# Fitting a minibinder to a CYTH domain-containing protein

The site on this CYTH domain-containing protein mixes hydrophobic side chains with charged ones across strands, loops and a helix. A binder has to cover the greasy surface without stripping water from polar groups and leaving them unpartnered.

Target sequence: MAVEIERKFLVKRELWAAVNSSNSIGIRQAYLSDQPDKTIRVRTAGNKGYLTIKGMAKGITRAEFEWEIPVEEAHELIDNFCSEVIEKTRHYVFFQQKRWEVDEFRGSNHGLLVAEIELQSEDENFEKPAWIGEEVTHDIRYLNSQLIRNPYQQWPK

Starting minibinder, 88 residues: QSEAAELVKFLLAMPSDFLSILLEFIKEGLRKRTSDNFDDLKEISSGPFKVRIHRSGDRYFLTVEMRDDDGTKFRITVELFRAAFRRQ

Co-folded model of the target and the binder:
């Protein structure tokens, strides 16, 4: 069992541009079904593909199952069975011995740059790189499920 | 046609209440996968759909089968051991 404590931030693009990130992967994610009682999600991350199914929530839990599929088949599913896709490059950056994930979105979410850091506890101290901007941890607009339905390019200015 | 595409068509056609049963069946199979008493190959079915969990050596598999009105039969097997089970 893993406790996942994440903090999410916007990124100051002009300062990020100077960062040398040589460790990245491409990510594509889309839904084949996104209903409350049936979710079918496909994702690629680098050379790996994944298929996820989720059922109806029962109280605070929602049963789900994820398994690996050939990445070529995941791309085929996205290209032929999905109309909306999240596409992003995930960069891994170490700062003061902590790993940051910086997602650079493309397509319908172009212009969005979001950083995440996973913490061991809610009160864990960490230093922010200079390229970190506003915290958006609790802003549901930045969830992948929301970004596919209401892409960043369509947000009010 | 790829196995993933066939499985997706199968999952899309599956009634939502049966999908919930399938997920609980998978969860139970994964919970018991290390038990020496996992000898009962249980099947669950609904309409044209049949699902079972089975073992080959240390690997556990989910087989999903569908028969349609034309007699066409689809069968897809997925290895469960590599799958992550997650809570929301």
């Amino acid at each position: 069992m893993a406790v996942e404590i994440e903090r999410k931030f916007l990124v100051k693009r002009e300062l990020w541009a100077a960062v040398n990130s040589s460790n990245s992967i491409g990510i594509r994610q889309a839904y084949l079904s996104d209903q409350p009682d049936k979710t079918i999600r496909v994702r690629t991350a680098g050379n790996k593909g994944y298929l996820t199914i989720k059922g109806m929530a029962k109280g605070i839990t929602r049963a789900e199952f994820e398994w690996e599929i050939p990445v070529e088949e995941a791309h085929e599913l996205i290209d032929n069975f999905c109309s909306e896709v999240i596409e992003k490059t995930r960069h891994y950056v170490f700062f003061q011995q902590k790993r940051w994930e910086v997602d650079e979105f493309r397509g319908s979410n172009h212009g969005l740059l979001v950083a995440e850091i996973e913490l061991q506890s809610e009160d864990e101290n960490f230093e922010k790189p200079a390229w970190i901007g506003e915290e958006v941890t609790h802003d549901i607009r930045y969830l992948n499920s929301q970004l596919i339905r209401n892409p960043y390019q369509q947000w009010p200015k | 046609q790829s196995e993933a595409a066939e499985l997706v068509k199968f999952l899309l056609a599956m009634p939502s209440d049966f999908l919930s049963i399938l997920l609980e069946f998978i969860k139970e199979g994964l919970r018991k996968r290390t038990s020496d008493n996992f000898d009962d190959l249980k099947e669950i079915s609904s309409g044209p759909f049949k699902v079972r969990i089975h073992r080959s050596g240390d690997r556990y598999f989910l087989t999903v089968e569908m028969r349609d009105d034309d007699g066409t039969k689809f069968r897809i097997t997925v290895e469960l051991f590599r799958a992550a089970f997650r809570r929301q």

The binder's first helix lies against target L32, L51 and L77, and backbone groups near its end hydrogen bond to target K38. Its second helix covers target I53 and F65, while its C-terminal loop runs beside target residues 63 to 66.

Every structure here, like every gain, loss or tie, is a computational estimate and not a measurement. Each design is made from the best so far, the incumbent, and compared with it. Substitutions carry forward only when the design comes out ahead.

## The C-terminal loop and the helical contacts

S16P+V78A+R86K comes out behind in the prediction. Binder S16, in the second helix, hydrogen bonds to target D37; proline still rests there but has no donor to offer. On a binder strand, A78 keeps valine's contact with target W67, and in the loop K86 gains one with target E64. The missing hydrogen bond is a plausible cost, though the substitutions cannot be separated.

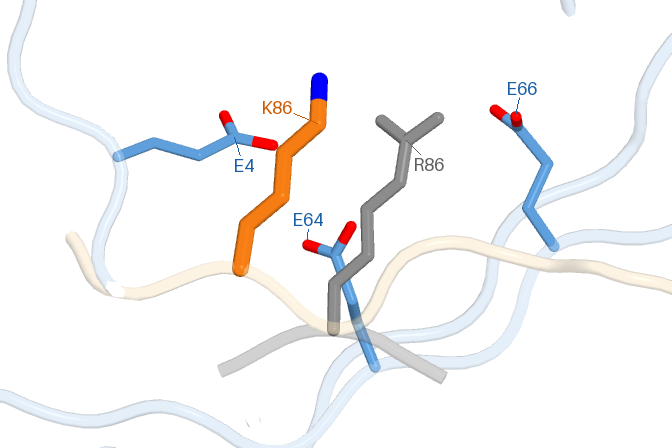
R86K beside target E4, E64 and E66, with the old side chain gray, the new one orange and target residues blue. Dashes in these pictures mark polar contacts in a single prediction; a bond that most other predictions lack is treated as absent in the text.

E3L+A84V+R86Y is disfavored by the calculation. Binder A84 forms a backbone-to-backbone hydrogen bond with target E66, whereas V84 only grazes that stretch, perhaps because the altered loop sits differently. Little makes up for the loss: Y86 just brushes target E64, and position 3 in the first helix remains at the fringe of target E73.

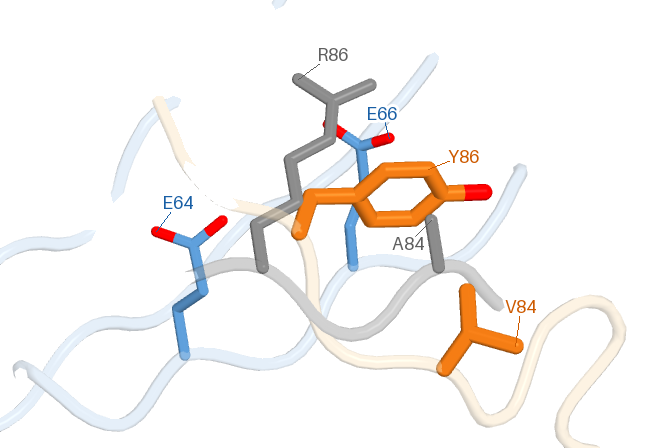
A84V and R86Y with target E64 and E66.

With V8A+S20Q+A83I, the prediction is about level. Binder V8 nestles among target L32, L51 and L77, which the shorter alanine hardly reaches, and I83 loses alanine's contact with target F65. In the second helix, however, Q20 extends far enough to hydrogen bond to the backbone of target M56. Gain and losses may cancel.

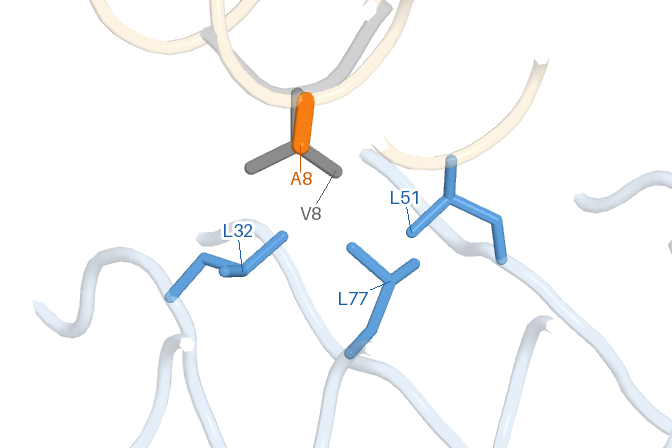
V8A facing target L32, L51 and L77.

L12V+R87M roughly ties with the incumbent. At the end of the first helix, V12 preserves the backbone hydrogen bond to target K38 but gives up target I40, which binder L11 now touches. Where R87 only skimmed target T61, the flexible, nonpolar M87 lies against target M1, T61, R62 and A63. The added contacts bring no net benefit.

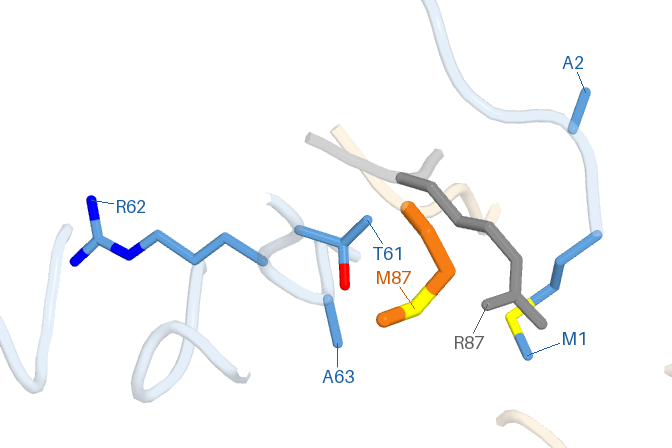
R87M near target M1, A2, T61, R62 and A63.

## The second helix against the target strands

L23F+L30A+F85L falls far behind in the prediction. In the incumbent, binder L23 sits among target I53, K54, A63, E64 and F65, binder F85 covers target A63 and E64, and L30 has no lasting partner. The variant cannot be placed reliably on the target, so its contacts are unknown. A rigid ring may be too bulky at position 23, although either accompanying substitution could contribute.

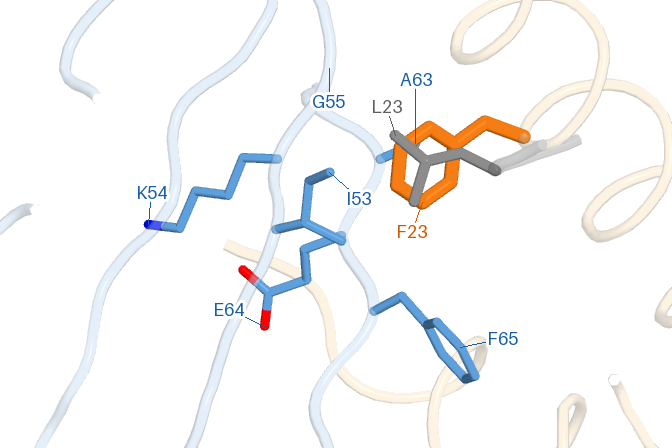
L23F among target I53, K54, G55, A63, E64 and F65.

L23I+R87L comes out ahead in the prediction. Isoleucine keeps leucine's size and hydrophobicity but branches nearer the backbone, retaining target I53, K54, A63 and E64 while releasing F65. In the loop, L87 replaces a scarcely engaged arginine and settles against that same ring, a suitable partner for a hydrocarbon side chain.

Elsewhere, binder S20 gains a hydrogen bond to the backbone of target M56, while binder L11 and V78 lose target I53 and W67, respectively. Credit belongs to the pair, and both substitutions enter the new incumbent.

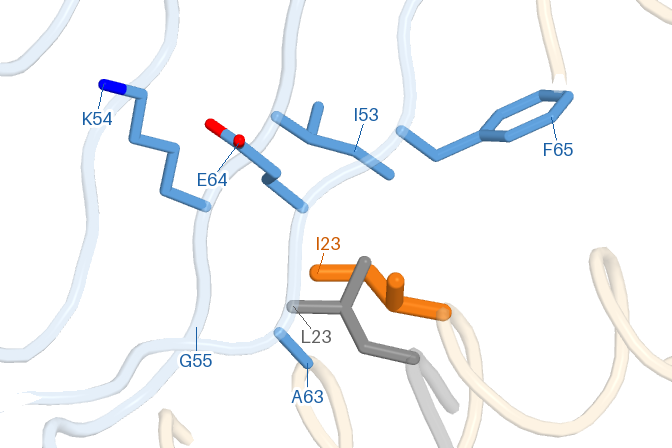
L23I among target I53, K54, G55, A63, E64 and F65.

L19V+I23T is strongly disfavored by the calculation, and no dependable binding arrangement emerges. Binder L19 had leaned on target K38, whose long side chain offers a nonpolar surface, and valine has less reach. Threonine keeps the branching of I23 but is smaller and brings a hydroxyl toward target I53. Together they probably remove too much hydrophobic surface from the second helix.

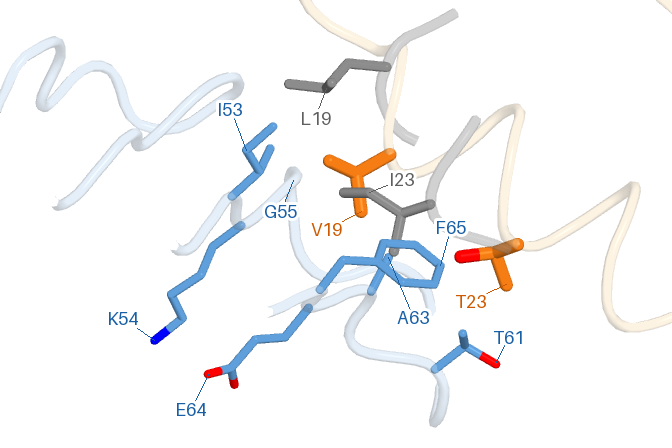
L19V and I23T with target residues including I53, K54, A63 and F65.

## The first helix and its neighbors

For A4G+A5L+I26L, the calculation shows little preference. G4 keeps its backbone hydrogen bond to target E73 but loses the packing that alanine supplied. The longer L5 reaches target L77 as well as target F81, while binder S2 loses its hydrogen bond to target E76. In the second helix, L26 meets target F65 as isoleucine did. This looks like an even trade.

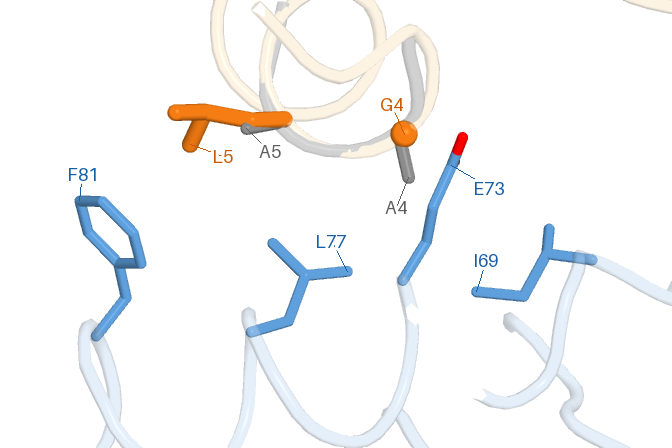
A4G and A5L beside target I69, E73, L77 and F81.

A4K+L11Y comes out far behind, with no trustworthy model of the complex. Lysine might seem a natural partner for target E73, but binder A4 already sits close against that residue, and room may be limited. Binder L11 hydrogen bonds to target K38 through its backbone, which a bulky tyrosine could displace. Crowding at either end of the helix is a reasonable guess.

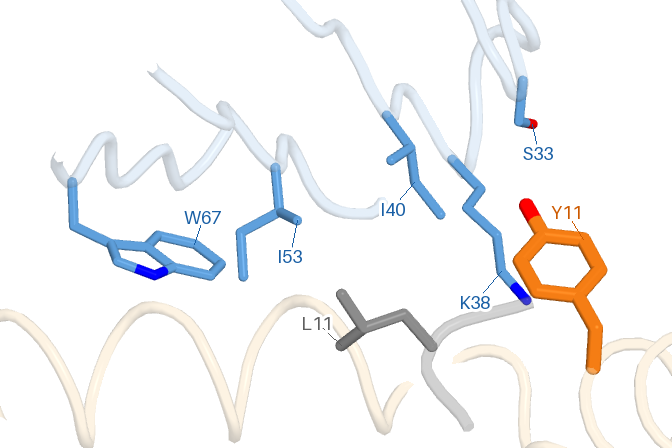
L11Y laid onto the earlier design's pose, with target S33, K38, I40, I53 and W67.

## The aromatic patch and the adjoining loop

D17N+I26M+A83K is favored by the calculation. Binder I26 touched target F65; the longer, unbranched methionine spans both F65 and W67, and its polarizable sulfur suits aromatic rings. N17, in the second helix, loses a faint contact with target M56, while K83 comes just within reach of target K48 and E68. Binder F81 also gains target F65, and binder L87 gains target R43.

Removing an acid and adding a base may suit this glutamate-rich surface, but no single cause is isolated. All three substitutions pass into the new incumbent.

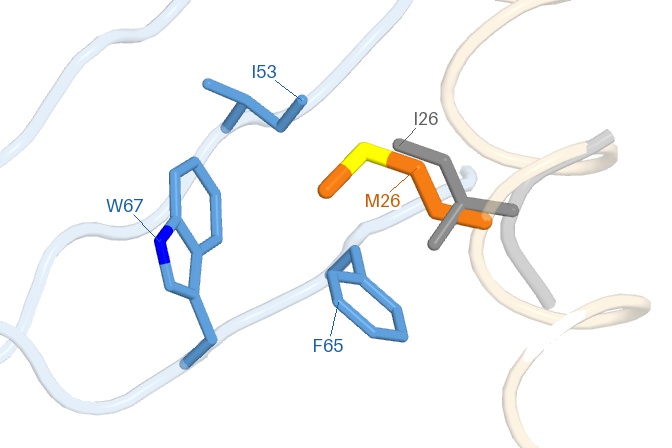
I26M with target I53, F65 and W67.

L12A+K27A+K83I lands far behind in the prediction, and the binder's placement becomes uncertain. Alanine is probably too short to reproduce the contact of binder L12 with target I40, or that of K27, in the second helix, with target F65. Position 83 loses its charge too. With both helices and the loop altered, the damage cannot be assigned to one site.

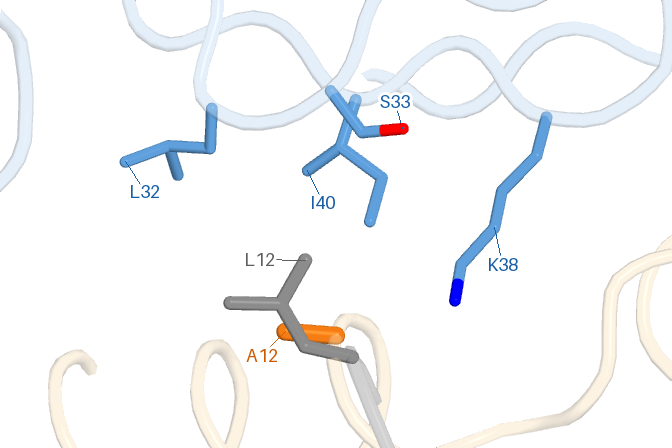
L12A near target L32, S33, K38 and I40.

K83I+Q88H is heavily disfavored by the calculation. Neither new side chain has a steady target partner, but the old ones were marginal too: K83 near target K48 and E68, and Q88 near target Y92 and R99. Those direct contacts hardly explain so large a drop. Binder F81 also leaves target F65 and L87 leaves target R43, suggesting a wider shift of the loop.

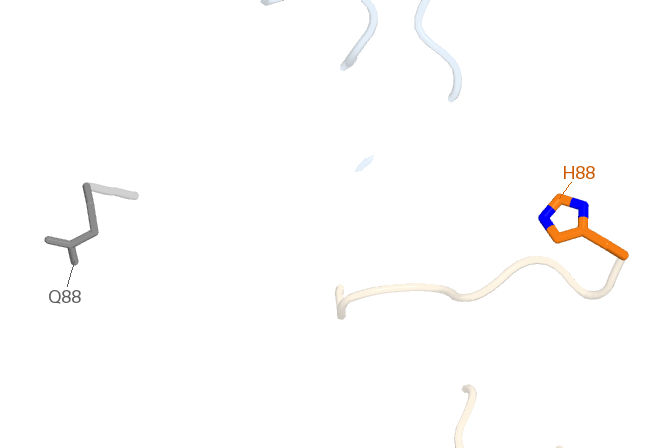
Q88H with the old binder laid onto the new pose and no target residue close enough to draw.

M26L+F85Y leaves the prediction about where it was. L26 holds target F65 but loses W67, which binder A84 now contacts. Binder F85 had rested on target K48, whereas Y85 lies against target F65 and pairs its backbone with that of target E66. Binder L87 lets go of target R43. The loop appears to have more than one comparably good arrangement.

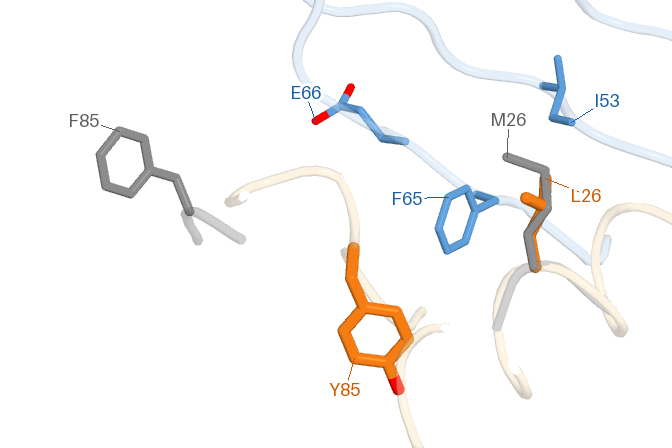
F85Y and M26L near target I53, F65 and E66, with the old binder laid onto the new pose.

K83I+A84K puts the design far behind the incumbent. Locally the changes look attractive: I83 meets target F65, K84 gains packing and a backbone hydrogen bond with target E66 where alanine had no steady contact, and binder R86 reaches target E64. Yet binder F81 and L87 again lose target F65 and R43. The recurring K83I is the likeliest culprit, although it never appears alone, and isoleucine was tolerated in an earlier design where it replaced alanine.

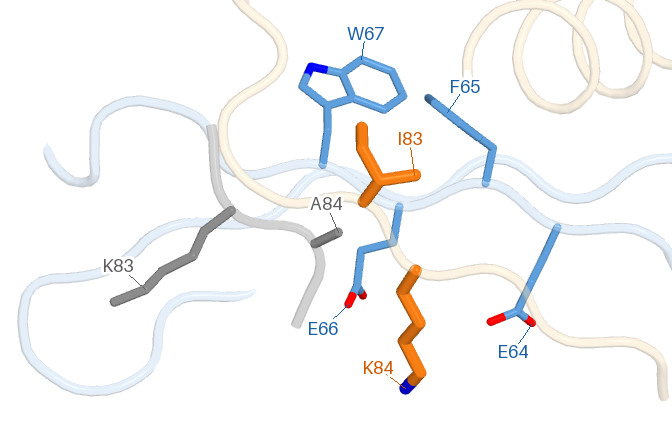
A84K and K83I near target E64, F65, E66 and W67, with the old binder laid onto the new pose.

## The contact faces of the two helices

M26L+Q88H comes out about even in the prediction. Leucine again keeps target F65 and gives up W67, H88 finds no stable partner, and binder L87 loses target R43. The lost contacts therefore seem dispensable. Because Q88H is tolerated here, the large drop with K83I+Q88H more probably reflects the loss of K83.

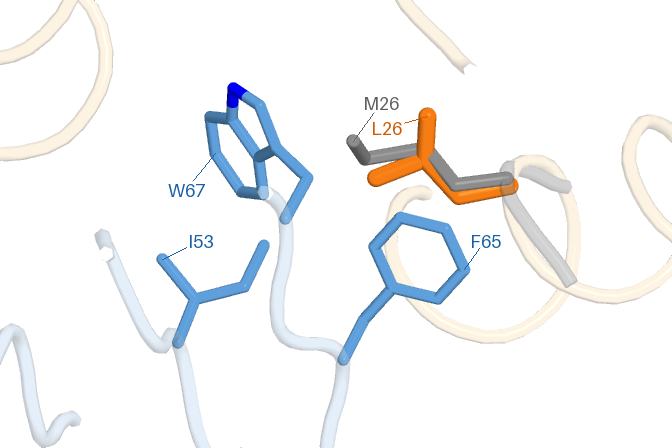
M26L with target I53, F65 and W67.

A5E+V8A+K27A is sharply disfavored, and the calculation finds no convincing fit. Glutamate puts a charge where binder A5 met the ring of target F81. The alanines shorten binder V8, which faced target L32, L51 and L77, and K27, which lay on target F65. V8A was tolerated in other company, so suspicion falls on the new charge, the loss of K27 or their combined burden.

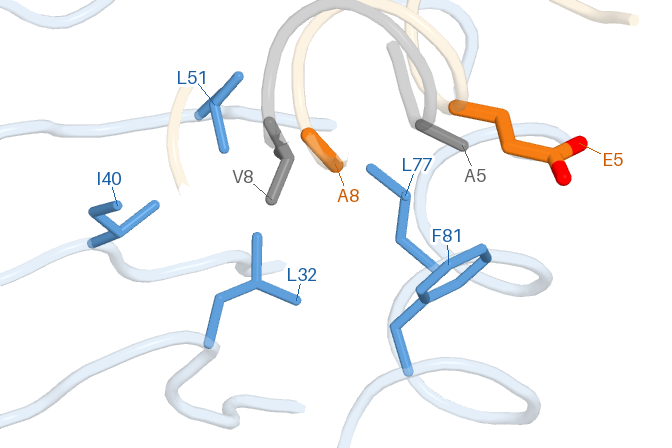
V8A and A5E facing target L32, I40, L51, L77 and F81.

## The interface as a whole

The best design carries D17N+L23I+I26M+A83K+R87L. It comes out far ahead of the start in the prediction, with a confidently modelled interface.

Final sequence: QSEAAELVKFLLAMPSNFLSILIEFMKEGLRKRTSDNFDDLKEISSGPFKVRIHRSGDRYFLTVEMRDDDGTKFRITVELFRKAFRLQ

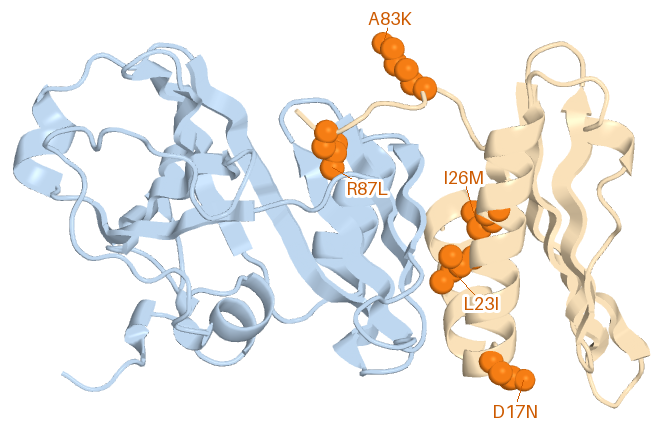
The final complex, with the target pale blue, the binder pale orange and side chains that differ from the start as orange spheres.

Because substitutions always came in groups, preferences at single positions remain inferences. On the binder's first helix, the predictions favor a small residue at 4 and aliphatic side chains at 5, 7, 8, 11 and 12. Hydrogen bonds frame this face, from binder S2 to target E76, from S16 to target D37, and from the backbone at 11, 12 and 14 to target K38.

On the second helix, they favor leucine at 19 and a medium-sized aliphatic residue at 23, isoleucine in the best design. Position 26 accepts methionine, leucine or isoleucine against target F65, with binder K27 alongside. In the loop, they favor keeping lysine at 83, binder F81 against target F65, and leucine at 87.

The changes to avoid are those seen in strongly disfavored designs: an aromatic or small polar residue at 23, bulk at 4 and 11, charge at 5, isoleucine in place of K83, and trimming several helical contact residues at once.